Designing a minibinder against a fatty acid-binding protein

The target is a fatty acid-binding protein type 2-like from Veneridae, possibly one domain of it.

Target sequence: MANDMKKFQEIFEGEWKWDRDENLVEAMKKMGNPEKEIEMFAGCKPTITFKLEGDYAFMNYEMVPGMGHKCTFKFNEEFDSKDELSGDNPTFHNKETATLTEDGVMVWVTKNQLTGPGKIDTYSEWFVKDGELHTPSSPLDDRSYKCNRIFKKVQK

Starting binder sequence: MKLKLNEKGFSPPQKALVEEVEDILEEDLDEGIDLDEAVDRVFDKVGDKYEDDEIKAILYLLVVMIRR

Folding the sequences together gives this model.
Amino acid sequence: MANDMKKFQEIFEGEWKWDRDENLVEAMKKMGNPEKEIEMFAGCKPTITFKLEGDYAFMNYEMVPGMGHKCTFKFNEEFDSKDELSGDNPTFHNKETATLTEDGVMVWVTKNQLTGPGKIDTYSEWFVKDGELHTPSSPLDDRSYKCNRIFKKVQK
Amino acid sequence: MKLKLNEKGFSPPQKALVEEVEDILEEDLDEGIDLDEAVDRVFDKVGDKYEDDEIKAILYLLVVMIRR
């Protein structure tokens, strides 16, 4: 098992439930998202599941149970992520690269493959602090402005 | 206009909600109702039967798909 996969498992593995947001609505407005889409997105309480699948990291991001985006990836290797719920007209399609730092931060560089309002490239840093998963995100070309969705670990 | 999410993995109540929302939006949009108004009408019609975050998640996907 690669060292970064073992560290990923130790830090992130499990189920994480949305707890709160910081600056989400304002950041989405600044990124060009229409107000109704912001309202609907921000009104959801997603769950994130991380685990290992063989030699790959697995993530499932569910807005509600059964309505999720799943991906498998290796660190430092670009992969496609694409909405499979919307048939031929995906609501997102990105090229993603994830890196795990020595400090245990999962860094995402996301290159948007779609055009339109809010379809920009982003930079995110995912980390666990004080038992909470933080996911601050900003435009790739403007790191001064960020939002954060914060999750708590689900105890099963 | 035909609106259809991939329902694989949804429970029967979730499938019913998705199909109900799709039908409401398709009918309203075909009649020329503004998208933001059509969204509000979905909440009026199904809001007492389903959780708010479920409705919002489905509407988010459909609205983004329509505006593309």

All structures here are computed, and each change in binding reflects a prediction of the variant's interface rather than a measurement.

Variant 1. V63S and R68Q alter the binder's C-terminal end, where V63 lies against target E37 and M40, and R68 against target L114. Predicted binding is improved. S63 stays beside E37, while Q68 hydrogen-bonds to the backbone of target P90. A hydroxyl may suit the acidic neighbor, and an amide the exposed loop backbone, though their effects cannot be separated. This variant becomes the parent sequence.

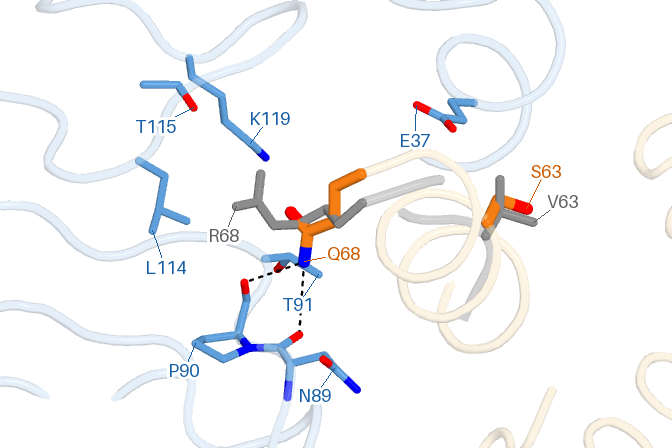
R68Q and V63S near target E37, P90 and L114, with old side chains gray, new ones orange and target residues blue. Throughout, dashed lines are the polar contacts of just the one model drawn; the text goes by what most predictions agree on, which may be fewer bonds.

Variant 2. K4N and L5W fall in the binder's N-terminal loop, where K4 grazes target S86 and L5 grazes L85 and S86. Predicted binding is essentially unchanged. N4 forms a backbone-to-backbone hydrogen bond with target G87, but W5 only brushes L85, and binder D40 loses its salt bridge to target K36. Both side chains seem peripheral. The parent sequence stands.

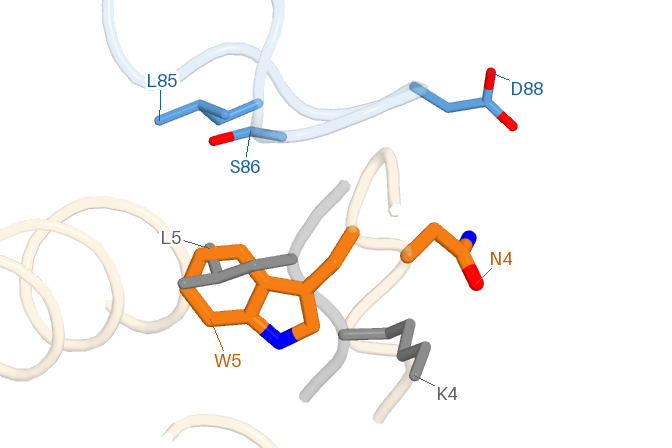
K4N and L5W beside target L85, S86 and D88.

Variant 3. A57M and V64D change helix 3, where binder A57 rests on target M63 and V64, and binder V64 on target T91. Predicted affinity falls sharply, and neither mutation is kept. M57 reaches target C44 and M67 as well, perhaps crowding a snug site. D64 forms a salt bridge with target K119 but also sits close to target E37, so repulsion between carboxylates may outweigh that gain.

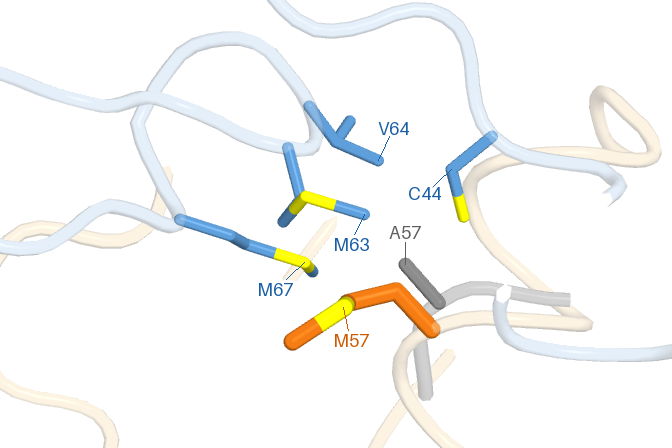
A57M among target C44, M63, V64 and M67.

Variant 4. F10L replaces a binder loop residue lying across target G66, M67 and L85, while M65Y replaces a helix 3 residue touching target S86. The variant is a poorer predicted binder and is set aside. L10 no longer reaches L85, and Y65 contacts target N89 instead of S86. Leucine may be too small to span the nonpolar patch covered by the ring, although tyrosine could share the blame.

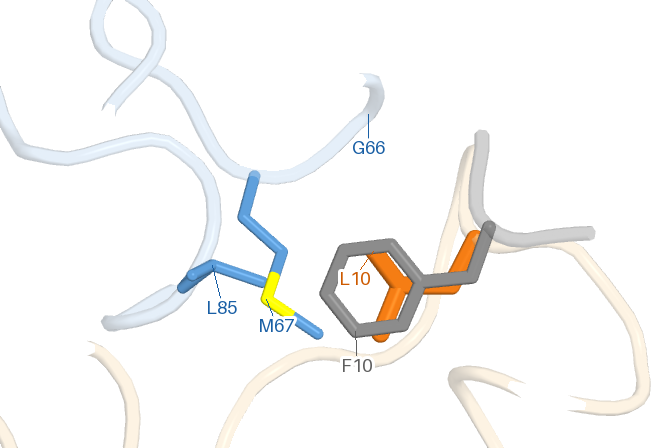
F10L against target G66, M67 and L85.

Variant 5. V39I, in helix 2, changes a contact with target M40, and D53E, in helix 3, a contact with target V64. Predicted affinity rises. I39 remains on M40, while E53 adds packing on target C44 and a hydrogen bond to the K45 backbone. Binder S63 now hydrogen-bonds to target E37 too. Glutamate's extra methylene plausibly supplies useful reach, and isoleucine may contribute. Both join the parent sequence.

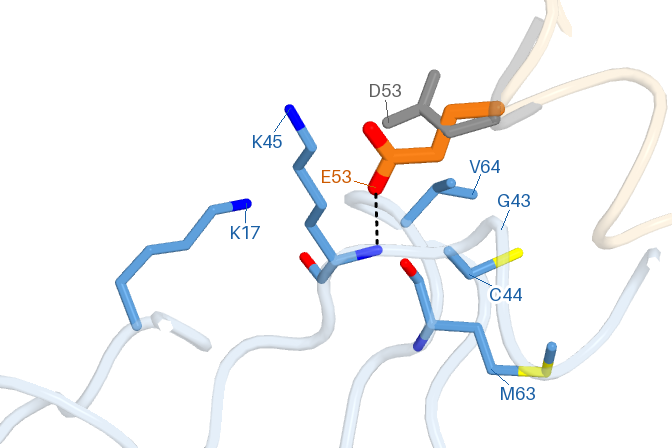
D53E near target C44, K45 and V64.

Variant 6. Q14M removes a helix 1 amide that hydrogen-bonds to the backbone of target P65, and E54M removes a helix 3 carboxylate that skims target V64. This is a better predicted binder. M14 settles on target M67 and M54 on target V64, while binder Q68 gains a hydrogen bond to target K119. Flexible, nonpolar methionines probably suit this hydrophobic stretch better than polar groups do. The parent sequence takes both.

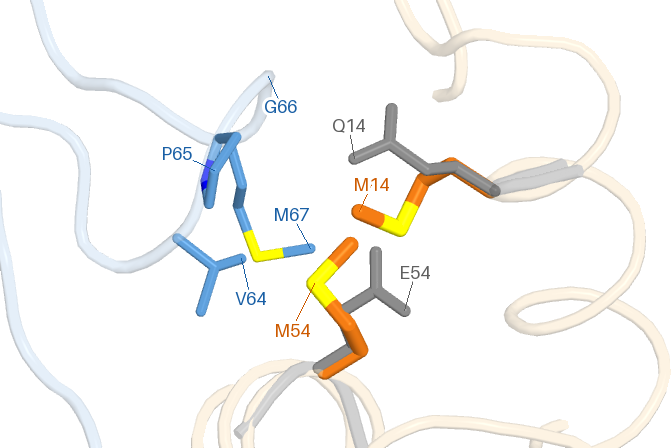
Q14M and E54M along target V64, P65, G66 and M67.

Variant 7. M54Y and L61N both lie in helix 3, where M54 contacts target V64 and L61 contacts target M67 and L85. Predicted binding stays about level, so the parent sequence is retained. Y54 covers target V64 and P65, whereas N61 keeps only L85. The ring's extra coverage may offset the loss at 61, or both positions may be fairly tolerant.

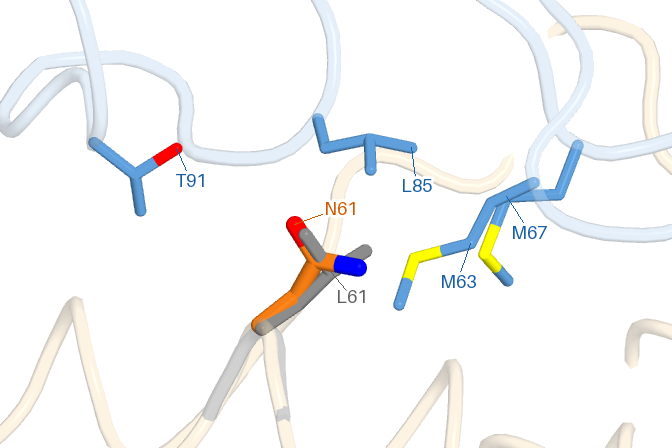
L61N near target M63, M67, L85 and T91.

Variant 8. D40G removes the helix 2 salt bridge to target K36, and L59Y enlarges a helix 3 residue resting on target M40. Predicted binding is greatly reduced, and the pair is dropped. The complex cannot be modelled with confidence, so no new contacts can be assigned. Glycine may weaken the helix, and tyrosine may not fit beside M40. The salt bridge alone is an unlikely explanation, since variant 2 loses it without evident cost.

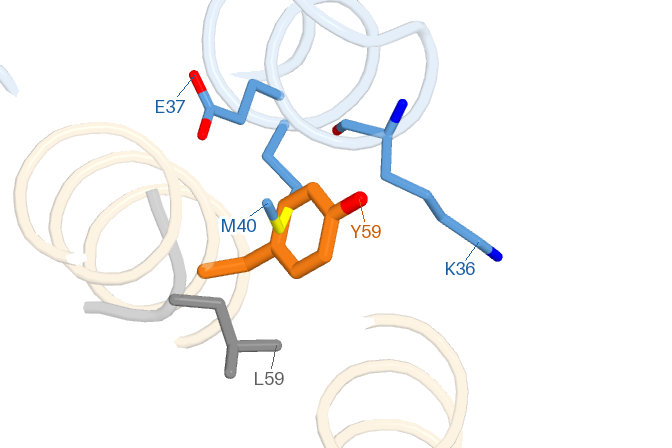
L59Y, laid onto the parent sequence's pose, with target K36, E37 and M40.

Variant 9. L5F changes the binder loop residue that grazes target L85 and S86. E53L replaces the glutamate that touches target C44 and V64 and hydrogen-bonds to the K45 backbone. Predicted affinity falls steeply, leaving the parent sequence in place. F5 packs against L85, and L53 against C44 and K45, but leucine cannot make the hydrogen bond. Since position 5 accepts tryptophan in variant 2, E53L is the likelier cause.

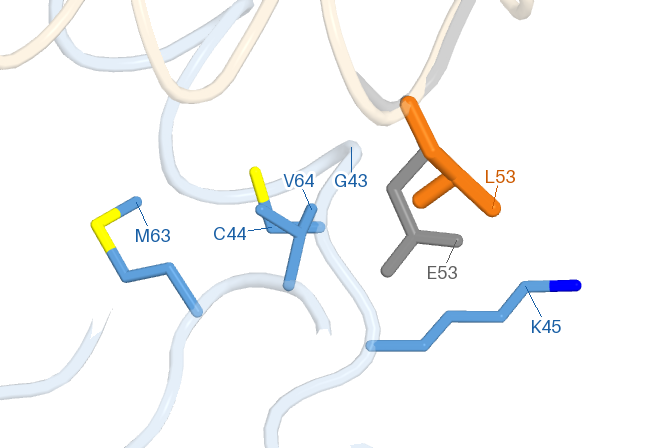
E53L beside target C44, K45 and V64.

Variant 10. L61K puts a positive charge where the binder touches target M67 and L85. Q68E puts a negative one on the terminal residue, which contacts target T91 and hydrogen-bonds to K119 and the N89 and P90 backbone. Predicted binding is reduced, and neither is adopted. K61 pairs with target D83 but leaves M67. E68 touches T91 and target L114 without any of the former hydrogen bonds, probably in part because a carboxylate cannot donate to backbone carbonyls.

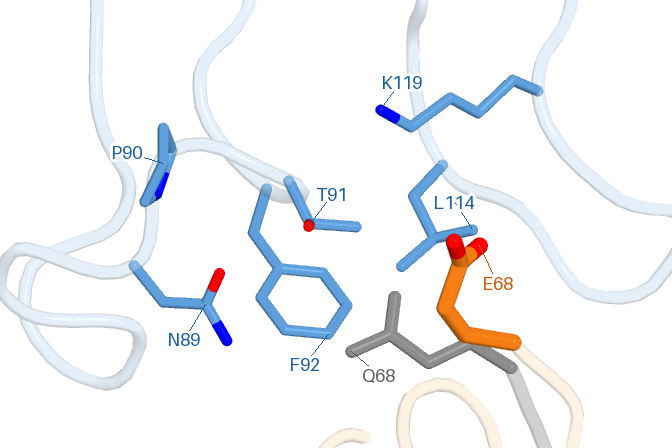
Q68E near target N89, P90, T91, L114 and K119.

Variant 11. I39V shortens the helix 2 residue lying on target K36 and M40, and V64D again replaces the binder valine on target T91. The result is a much poorer predicted binder, which is discarded. V39 hardly reaches M40. D64 once more pairs with target K119 while approaching target E37, and binder S63 loses its hydrogen bond to E37. Two large losses now share V64D, suggesting that an acid fits badly here, though neither tests it alone.

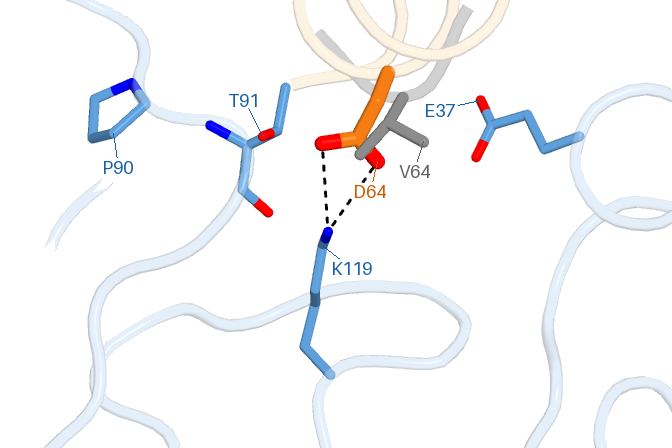
V64D among target E37, T91 and K119.

Variant 12. A57L enlarges the binder alanine on target M63 and V64, while Q68T shortens the glutamine bonded to target N89, P90 and K119. Predicted affinity falls, so the parent sequence carries on. L57 adds target M67, but binder M54 and Y60 lose their contacts with target V64 and M63, respectively, as if pushed away. T68 only brushes K119 and seems too short to stand in for glutamine.

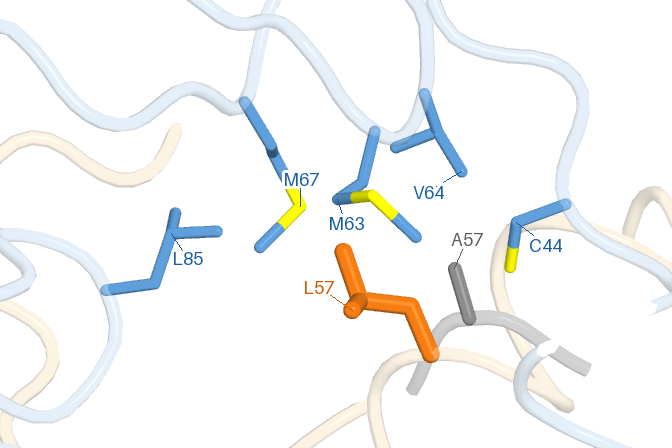
A57L against target M63, V64 and M67.

Variant 13. N6W replaces a binder loop residue hydrogen-bonded to the backbone of target E84 and L85. R67W replaces a helix 3 residue that touches target P34 and forms a salt bridge with E37. Predicted binding is strongly reduced, and both are rejected. W6 spreads over target L85, S86 and G87 but loses the E84 bond, while W67 lies on P34 and E37 with no charge to offer. Added bulk apparently cannot replace these polar interactions.

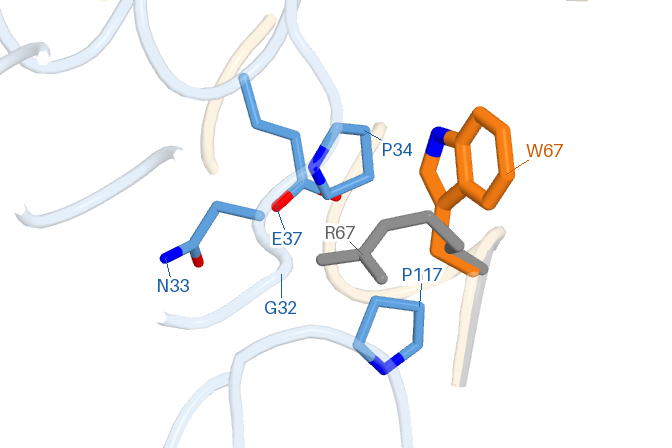
R67W beside target N33, P34 and E37.

Variant 14. M14F and L59F place rings where the binder contacts target M67 from helix 1 and target M40 from helix 3. Predicted affinity drops a long way, and the parent sequence is unaltered. F14 touches target V64, G66 and M67, and F59 stays on M40, while binder N6 and D36 lose contacts with target E84 and K36, respectively. Rigid rings may shift the fit, and variant 8 also has one at 59, but the contacts do not explain so large a loss.

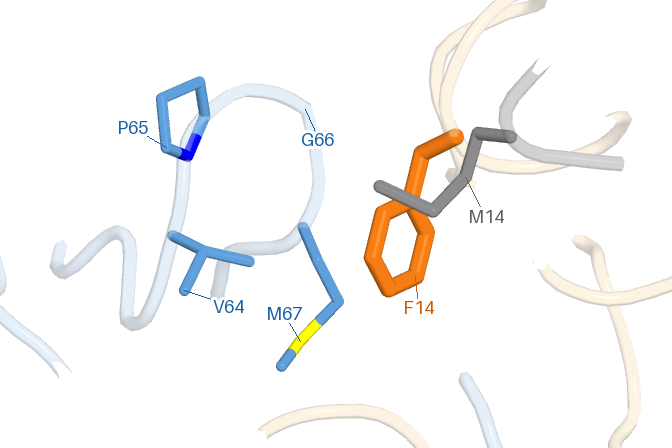
M14F along target V64, G66 and M67.

Variant 15. D36R and I39D alter helix 2, where D36 lies against target K36, and I39 against target K36 and M40. This variant is a far poorer predicted binder and is not kept. R36 makes little contact with the like-charged lysine. D39 forms a salt bridge with K36, but binder D40 loses its own, and residue 39 no longer covers M40. The likely cost is lost nonpolar packing and added repulsion, with no net gain in salt bridges.

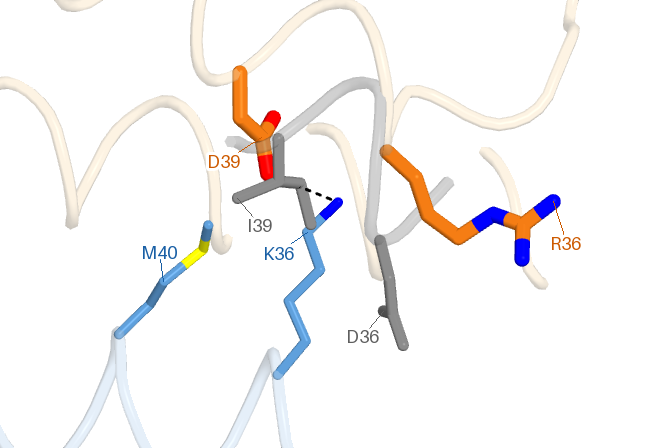
I39D and D36R facing target K36 and M40.

Variant 16. L5S and E53S shrink two binder residues: L5 at the fringe of target L85 and S86, and E53 on target C44, V64 and the K45 backbone. Predicted binding is reduced, and the parent sequence remains. S5 still grazes L85, while S53 only skims target G43, C44 and V64. The K45 hydrogen bond is gone, as with leucine, suggesting that position 53 needs both length and a polar tip.

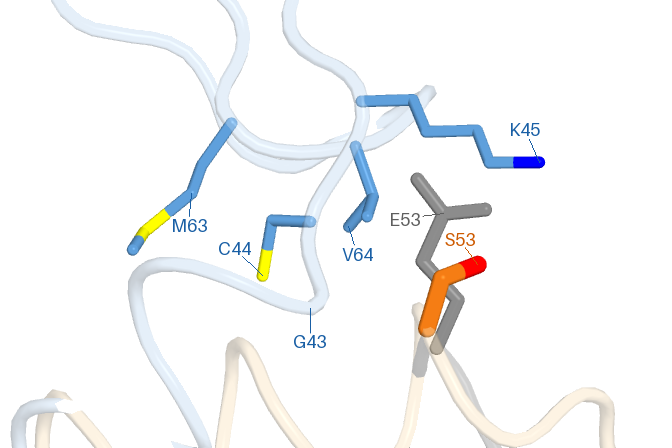
E53S near target G43, C44, K45 and V64.

The best design is variant 6, which carries Q14M, V39I, D53E, E54M, V63S and R68Q. It is a much better predicted binder than the start, and its interface is modelled with confidence.

Final binder sequence: MKLKLNEKGFSPPMKALVEEVEDILEEDLDEGIDLDEAIDRVFDKVGDKYEDEMIKAILYLLSVMIRQ

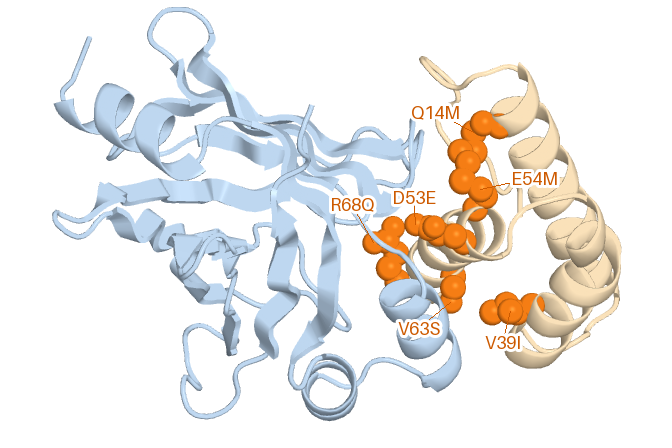
The final complex, with the target pale blue, the binder pale orange and side chains that differ from the start as orange spheres.

Because the mutations come in pairs, advice on single positions is inferred. The predictions favor nonpolar cover for target M63, V64, M67 and L85, supplied by binder F10, M14, M54, L61 and a small A57, with some latitude at 54 and 61. Target M40 appears to prefer aliphatic partners, I39 and L59. Binder Y60, never varied, spans target E37, F41 and M63.

Around this core, the predictions favor well-placed polar groups: N6 for the target's E84 and L85 backbone, E53 for its K45 backbone, S63 and R67 for E37, Q68 for N89, P90 and K119, and acids at 36 and 40 near K36. They disfavor acids at binder positions 39, 64 and 68, a positive charge at 36, larger residues at 57, and rings at 6, 14, 59 and 67. Several poorer predicted binders gain a salt bridge or extra packing, so weigh each new contact against what it displaces.